# Designing a minibinder for a bacterial DUF4280 protein

The target is a bacterial DUF4280 domain-containing protein.

Target sequence: MPEFLTTGCMLTCSFGVTPSAFVALELPGKPVIMGMTTATFTEIIPIDNVPPFGMCSSIANPEVASATAAAMGVLTPMPCVPVIAEPWDPPSESVSFEGMPLALVSSTCMCAWGGEIAVDVPAEFVATTET

Starting binder: SNYVYLEIPVNPEDVDKLTDPDITVDKDGNPVITVDGFTITYDLENGIATVRSPQGRYADIKLKDPDKAIPLEFPLQ

Predicted complex (target, then binder):
């Protein structure tokens, strides 16, 4: 089981309807584990690193708040557009790339709308557990 | 293969056991290993191994993790 966050790790958001698959930045000299590119803890770019989680149900999301108000207070989910301002936490204490610690499969980050984003299934286990 | 596979020892005692014939020593006494254009420099004073690609990009690995070598691959390009 890889310790580090890699491309293909299955992510969840606590307000997201569906999981999404993490995508690490491809850079020369960046470490790879079992063919899967690792990520530094700063790799939090919406869509590029962290694809949408389908629909969002957080009332803190302005689109959700607006749609819910239009529906007379009935919670109305809207398409997820993640907004992430802080790095994956905790970072690795042992491995860094160009001064930036790697992110771990135990790391989380927070969406501005209050969603906790975490690794649910590491990339290695996605291949094995779905059989 | 487009990758070089490296297992980086994380215990300083294991660095002393390296017997690779391509190991050299820099001016400060630190071991240096060259593999496929990558260099691995062991800074034993600070307990850090640095893997530097031919393009000049680098990764640092702390040597004091009590768990075994960290198996990492590095793309050749």
């Amino acid at each position: 089981m890889p310790e580090f966050l890699t491309t293909g790790c299955m992510l969840t958001c606590s307000f997201g309807v569906t999981p999404s698959a993490f995508v690490a930045l491809e850079l020369p000299g960046k470490p790879v584990i079992m063919g899967m590119t690792t990520a530094t803890f700063t790799e939090i770019i919406p869509i590029d690193n962290v694809p949408p989680f389908g629909m969002c149900s957080s009332i803190a999301n302005p689109e959700v708040a607006s749609a819910t108000a239009a529906a007379m207070g009935v919670l109305t989910p809207m398409p997820c557009v993640p907004v992430i301002a802080e790095p994956w936490d905790p970072p690795s204490e042992s491995v860094s790339f160009e001064g930036m610690p790697l992110a771990l499969v135990s790391s989380t980050c927070m969406c501005a709308w209050g969603g906790e984003i975490a690794v649910d299934v590491p990339a290695e286990f996605v291949a094995t557990t779905e059989t | 293969s487009n990758y070089v596979y490296l297992e980086i020892p994380v215990n300083p005692e294991d660095v002393d056991k390296l017997t690779d014939p391509d190991i050299t020593v820099d001016k400060d006494g630190n071991p240096v290993i060259t593999v496929d254009g990558f260099t691995i420099t062991y800074d034993l004073e600070n307990g850090i191994a640095t893997v530097r690609s031919p393009q000049g990009r680098y990764a640092d690995i702390k040597l004091k993790d009590p768990d075994k070598a960290i198996p990492l691959e590095f793309p050749l390009q």

All structures and binding outcomes here are computed predictions, not measurements.

## 1. R57W and A59M

Problem: What do R57W and A59M do to the starting design?

Solution: They are predicted to impair binding. The binder's Arg57 lies against target Pro28, Phe97 and Glu98, forming a salt bridge with the last. Tryptophan gives up that charge, while methionine may crowd the spot where Ala59 grazes the target. The variant cannot be placed reliably, so the starting design remains the current lead.

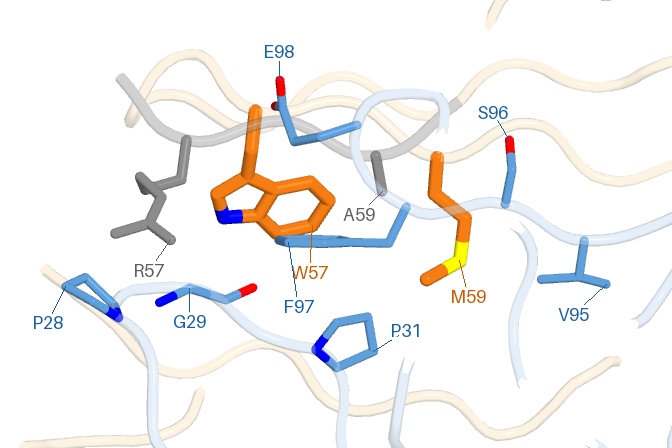
R57W and A59M near target Pro31, Phe97 and Glu98, with old side chains gray, new ones orange and target residues blue. The close-ups each come from a single predicted structure, whose polar contacts are dashed; a bond that most other predictions lack is treated as absent in the text.

## 2. Q55A, R57L, I61M and P75V

Problem: How do four nonpolar replacements, Q55A, R57L, I61M and P75V, fare?

Solution: The predicted effect is strongly negative, and the binding mode becomes uncertain. Leucine cannot keep Arg57's salt bridge, and the edits also replace Ile61, which rests on target Val95, and Pro75, which meets target Gly29. Any of these could contribute.

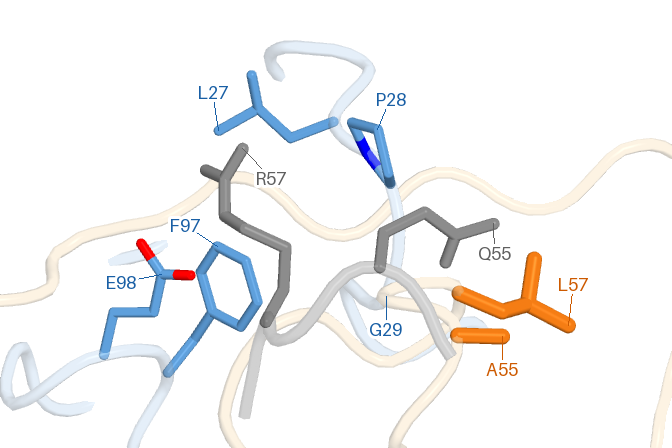
R57L and Q55A, overlaid on the earlier pose, near target Pro28, Phe97 and Glu98.

## 3. Y58M and F74Q

Problem: What happens when Y58M and F74Q replace two aromatic rings?

Solution: The pair is predicted to impair binding severely. In the current lead, Tyr58 leans on target Glu98 and Phe74 on target Pro31. The variant has no dependable arrangement, suggesting that at least one ring helps seat the binder.

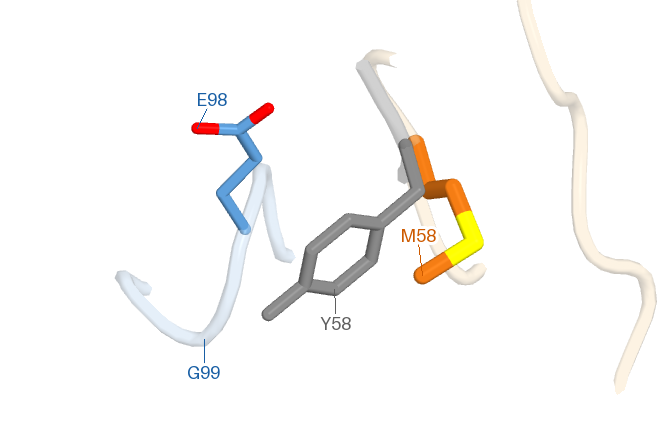
Y58M beside target Glu98 and Gly99.

## 4. Y3E and Q77L

Problem: What comes of Y3E and Q77L, at the binder's two ends?

Solution: The predicted effect is neutral, and neither edit is kept. Tyr3's contact with target Val32 disappears, as does Glu73's packing there, and neither new residue steadily touches the target. Gains elsewhere may compensate: binder Ala59 meets target Phe97, and binder Leu72 reaches target Phe4 and Val95.

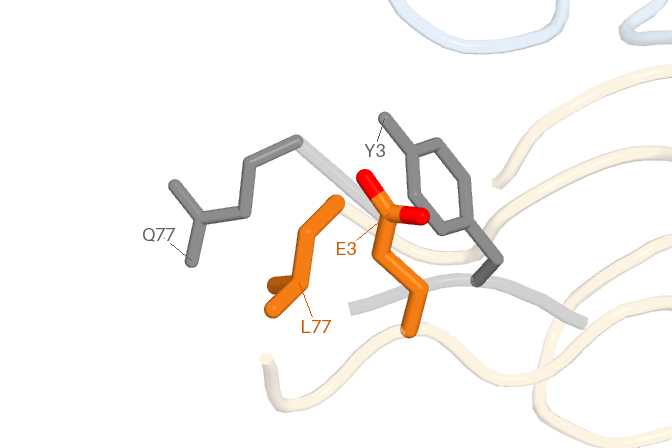
Y3E and Q77L, with the old binder overlaid on the new pose and no target residue close enough to draw.

## 5. P75Q

Problem: How does the single edit P75Q affect the design?

Solution: It is predicted to improve binding, and this variant becomes the current lead. Pro75 simply rests on target Gly29. Gln75 hydrogen-bonds to target Glu26, lies against Glu26 and Leu27, and pairs its backbone with those of target Gly29 and Lys30. Glutamine offers a backbone NH and a polar side chain, both absent from proline, which plausibly explains the gain.

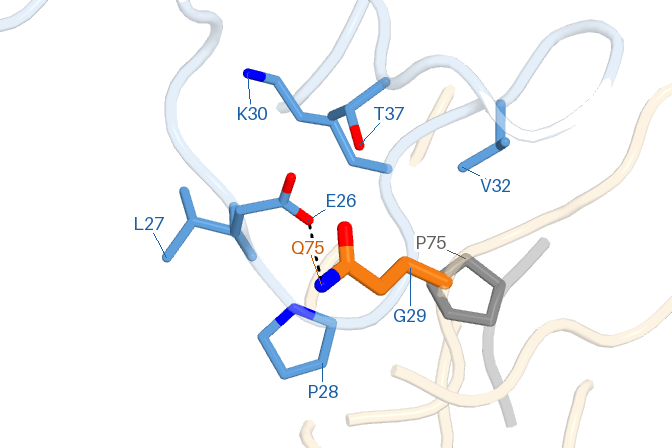
P75Q among target Glu26, Leu27, Gly29 and Lys30.

## 6. Y3A, Y58F, A59P and Q75N

Problem: Where do Y3A, Y58F, A59P and Q75N take the current lead?

Solution: They are predicted to impair binding greatly, leaving no trustworthy model of the complex. Proline at 59 may distort the binder strand that pairs with the target. Asparagine may also fall short of Gln75's partners, and alanine removes the Tyr3 ring from target Val32 and Gly35. These effects cannot be separated.

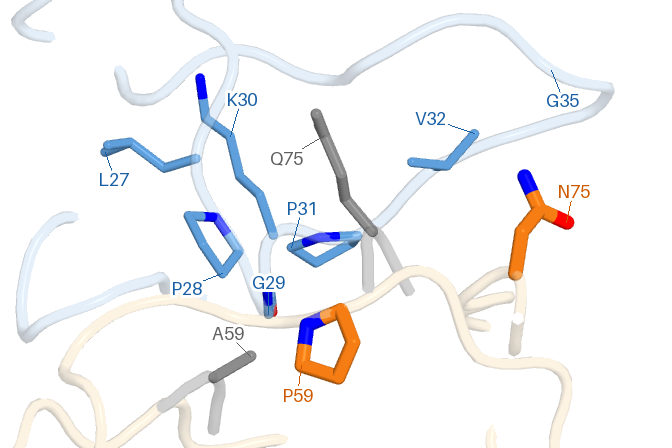
Q75N and A59P, overlaid on the earlier pose, near target Gly29, Lys30 and Pro31.

## 7. A59V, I70R, P71A and Q75P

Problem: What is the combined effect of A59V, I70R, P71A and Q75P?

Solution: The predicted effect is positive, and all four edits enter the current lead. Val59 keeps alanine's contact with target Pro31 and adds Phe97. Where Ile70 only brushes target Phe4, Arg70 forms a salt bridge with target Glu3 and lies on Val95. Binder position 71 has no lasting contact before or after.

Restoring Pro75 trades glutamine's hydrogen bonds for packing against target Val32. The new contacts at 59 and 70 may outweigh that trade, but no edit can be credited alone.

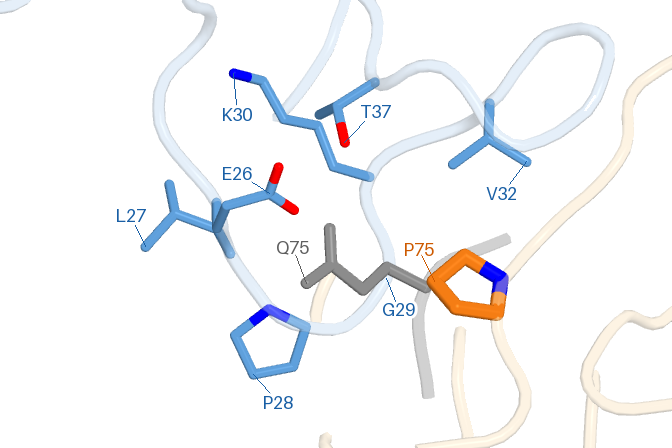
Q75P near target Glu26, Gly29, Lys30 and Val32.

## 8. P75W

Problem: What does the large ring introduced by P75W do?

Solution: It is predicted to impair binding sharply. Trp75 touches target Val32 just as proline does, but binder Val59 loses target Phe97. The extra bulk may disturb the binder's seating, although so modest a change in contacts does not fully explain the drop.

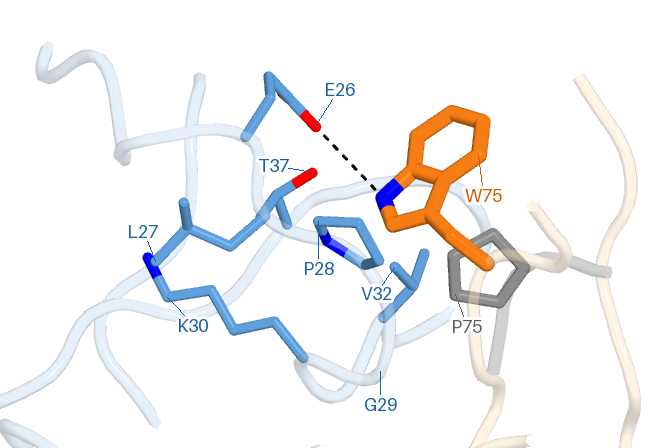
P75W near target Gly29, Lys30 and Val32.

## 9. R57K, R70Q, F74N and P75K

Problem: How does the binder respond to R57K, R70Q, F74N and P75K?

Solution: The predicted effect is large and negative. Lys57 still touches target Phe97 and Glu98, but lacks arginine's salt bridge despite having the same charge. The other three edited positions let go of the target. The binder shifts, and its Glu73 loses a backbone hydrogen bond to target Val32.

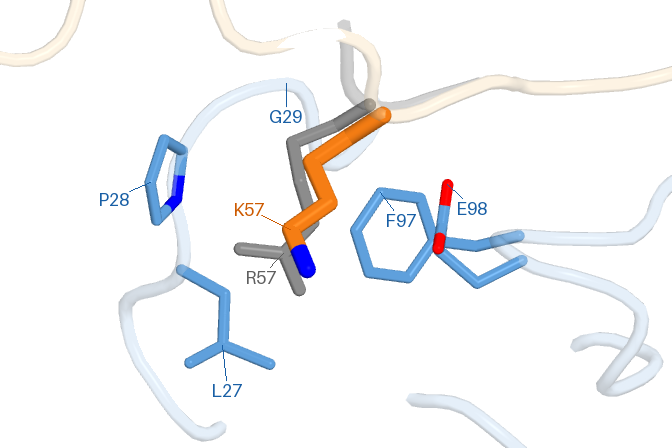
R57K beside target Pro28, Phe97 and Glu98.

## 10. Y3F, Q55E, R70N and Q77E

Problem: What follows from Y3F, Q55E, R70N and Q77E?

Solution: This set is predicted to impair binding. Asn70 loses arginine's hold on target Glu3 and Val95, and Phe3 loses tyrosine's on target Val32 and Gly35. Glu55 preserves the contact with target Pro28, while Glu77 finds no steady partner. New contacts from binder Tyr5, Lys62 and Lys68 apparently do not make up the difference.

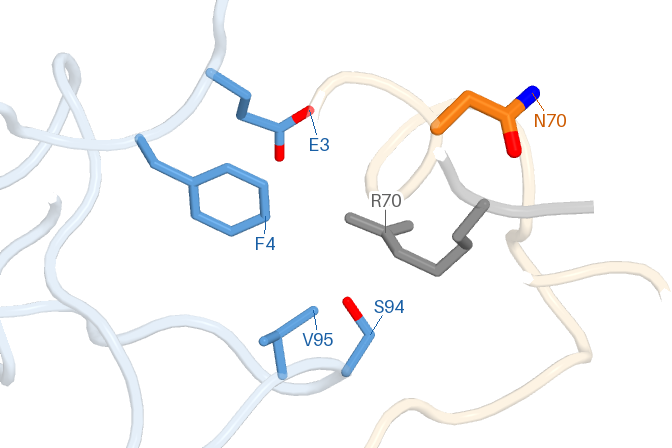
R70N near target Glu3, Ser94 and Val95.

## 11. R57P, V59M, R70S and F74V

Problem: How do R57P, V59M, R70S and F74V perform together?

Solution: Their predicted effect is strongly negative, with no clear placement on the target. The edits remove the arginines that pair with target Glu98 and Glu3, and reshape two side chains that meet target Pro31. The loss may well have several causes.

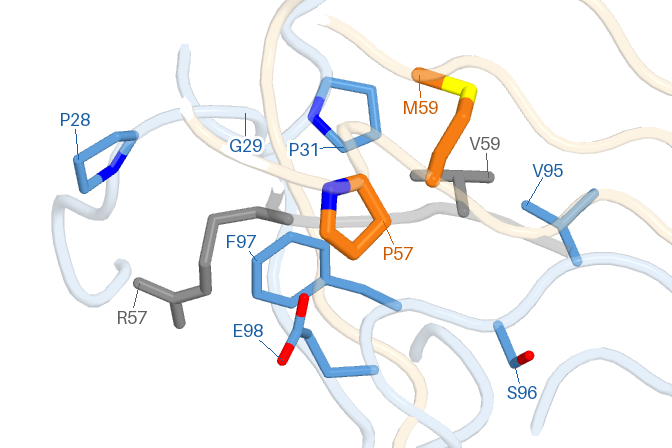
V59M and R57P, overlaid on the earlier pose, near target Pro31, Phe97 and Glu98.

## 12. V59I

Problem: What difference does one extra carbon make in V59I?

Solution: The edit is predicted to impair binding greatly. Ile59 retains valine's contacts with target Pro31 and Phe97. Elsewhere some contacts form, but binder Arg70 loses its salt bridge, Tyr3 leaves target Gly35, and Pro75 leaves target Val32. Space at 59 is probably tight, which also fits both variants with methionine there.

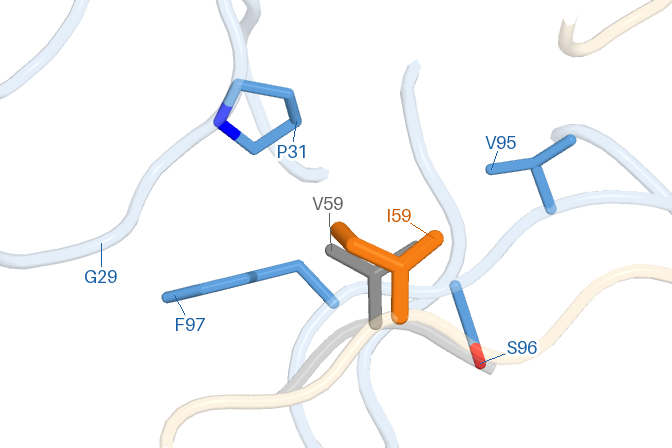
V59I beside target Pro31 and Phe97.

## 13. Y3R and Y58M

Problem: What happens when Y3R and Y58M replace two tyrosines?

Solution: A large negative effect is predicted, and the binder's position is unresolved. The edits take one ring from target Val32 and Gly35 and another from target Glu98. Both variants containing Y58M fare badly, although neither tests it alone.

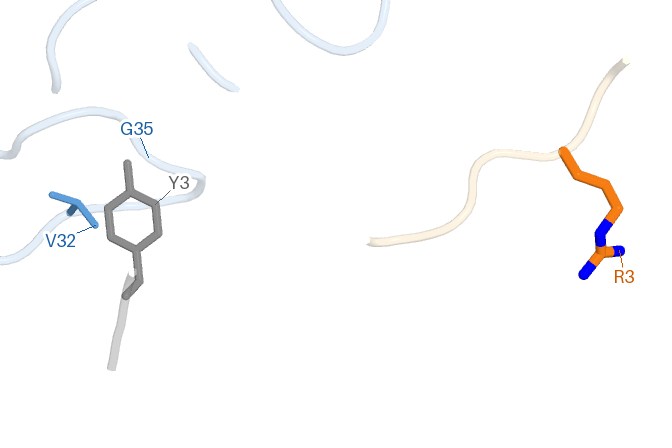
Y3R, overlaid on the earlier pose, near target Val32 and Gly35.

## 14. L72N

Problem: How does the polar substitution L72N play out?

Solution: It is predicted to impair binding severely, and no convincing complex emerges. Binder Leu72 only skims target Pro31, so direct contacts explain little. Leucine may instead support its own strand, a job less suited to asparagine, which is polar and a poor strand former.

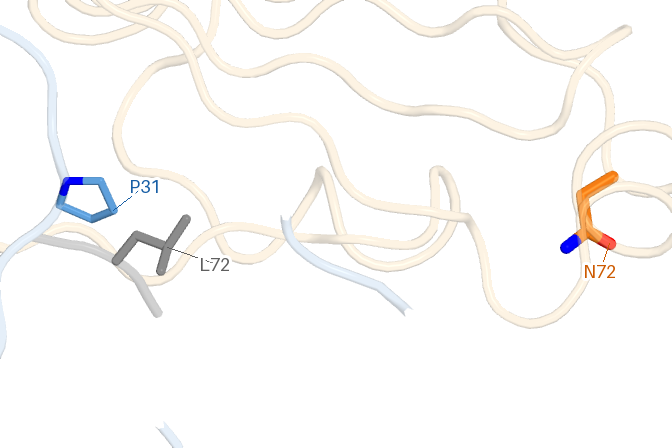
L72N, overlaid on the earlier pose, near target Pro31.

## 15. E73Y and F74M

Problem: What do the neighboring edits E73Y and F74M bring?

Solution: The predicted effect is heavily negative. In the current lead, Glu73 lies against target Val32 and shares a backbone hydrogen bond with it, while Phe74 covers target Gly29 and Pro31. The edits may spoil that fit, but the new model is too uncertain to show how.

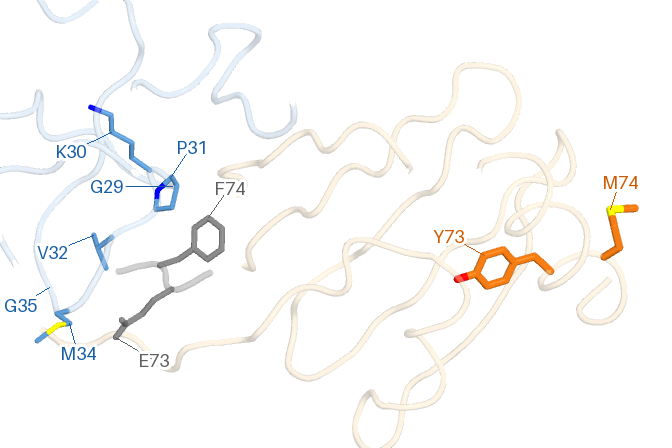
E73Y and F74M, overlaid on the earlier pose, near target Gly29, Pro31 and Val32.

## 16. Y58F and F74H

Problem: What if Y58F and F74H exchange one aromatic ring for another at each site?

Solution: They are predicted to impair binding markedly, with no reliable docked structure. Phenylalanine drops the Tyr58 hydroxyl, and histidine offers target Pro31 a smaller, more polar ring than Phe74 does. Aromatic character alone seems insufficient at one or both positions.

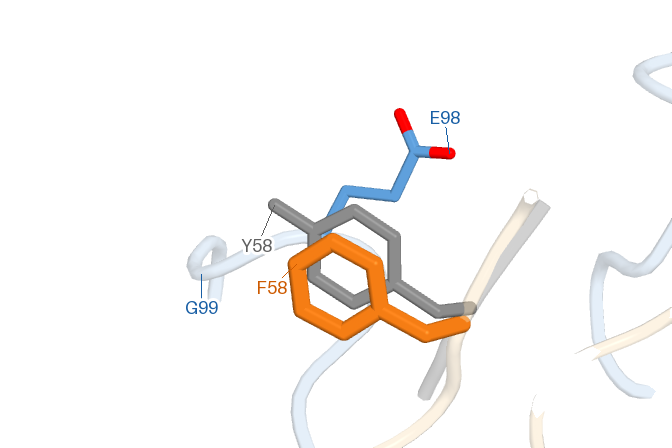
Y58F beside target Glu98 and Gly99.

## 17. Y3V, I61H, R70I and E73F

Problem: How does a variant with Y3V, I61H, R70I and E73F compare?

Solution: Its predicted effect is strongly negative, and its orientation is unclear. Binder Ile61 and Arg70 both touch target Val95, while binder Tyr3 and Glu73 both touch target Val32. Disturbing both patches while removing the salt bridge to target Glu3 may be too much at once.

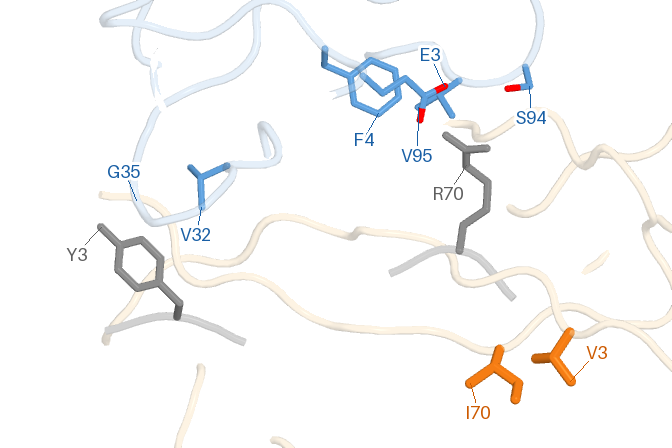
R70I and Y3V, overlaid on the earlier pose, near target Glu3, Val32 and Val95.

## 18. S53L

Problem: What is the result of enlarging a serine with S53L?

Solution: This edit is predicted to impair binding substantially. Binder Ser53 makes only glancing contact with target Gly29, yet the variant finds no well-defined position. Leucine might crowd that target loop or disturb the binder's fold; the contacts do not settle it.

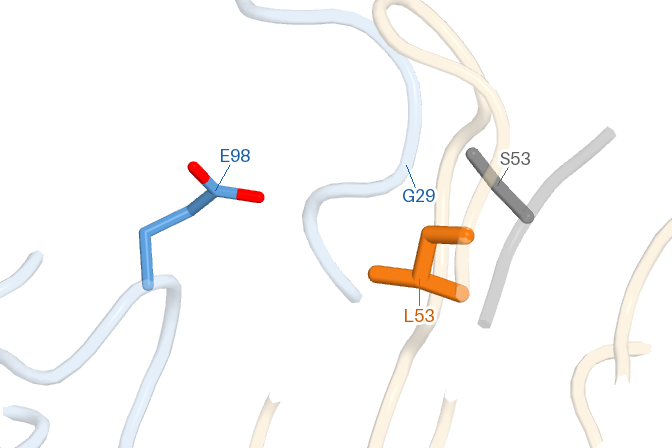
S53L, overlaid on the earlier pose, near target Gly29 and Glu98.

## 19. D16K and D67Y

Problem: What happens when D16K and D67Y replace aspartates in a binder helix and loop?

Solution: The pair is predicted to improve binding and joins the current lead. Neither position steadily touches the target before or after, and binder Arg57 loses its packing against target Pro28, so the contacts do not explain the gain. One possibility is that a less negative binder suits a site containing target Glu3, Glu93 and Glu98.

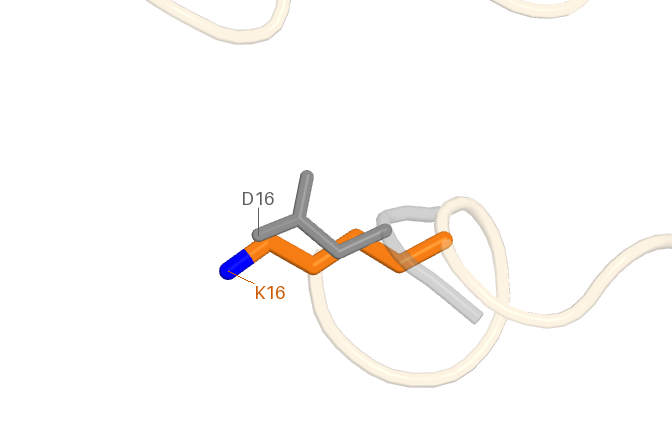
D16K, with no target residue close enough to draw.

## What this target wants from a binder

The best design is variant 19, which carries D16K, A59V, D67Y, I70R and P71A. It is predicted to bind far better than the start, and its interface is modelled with confidence.

Final binder: SNYVYLEIPVNPEDVKKLTDPDITVDKDGNPVITVDGFTITYDLENGIATVRSPQGRYVDIKLKDPYKARALEFPLQ

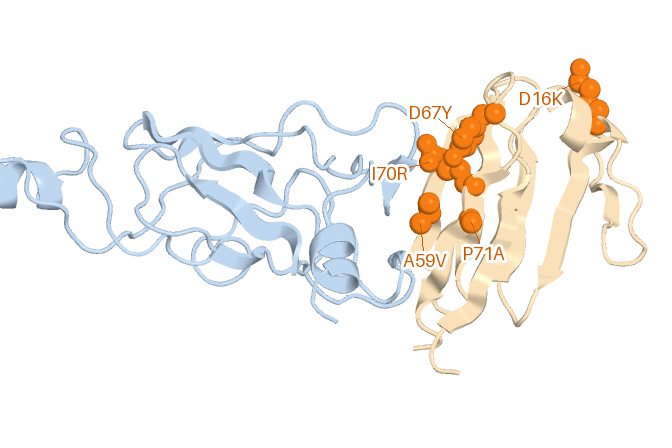
The final complex, with the target pale blue, the binder pale orange and side chains that differ from the start as orange spheres.

The predictions favor a binder that pairs its strands with the target's backbone. Binder Tyr58, Asp60 and Lys62 hydrogen-bond to target Glu98, Ser96 and Ser94 respectively, while binder Glu73 pairs with target Val32.

Around that frame, they favor closely fitted nonpolar surfaces: a compact valine at 59 against target Pro31 and Phe97, isoleucine at 61 on target Val95, phenylalanine at 74 on target Pro31, and a tyrosine ring at 58 along target Glu98. Position 75 can use proline for packing or glutamine for hydrogen bonds. Arginine is favored at 70, bridging to target Glu3, and at 57, beside target Phe97 and Glu98. Many of these preferences rest on combined edits and remain tentative.

The clearest things to avoid, each predicted to impair binding on its own, are isoleucine at 59, tryptophan at 75, leucine at 53 and asparagine at 72. The predictions therefore favor keeping Ser53 and Leu72, however lightly they touch the target.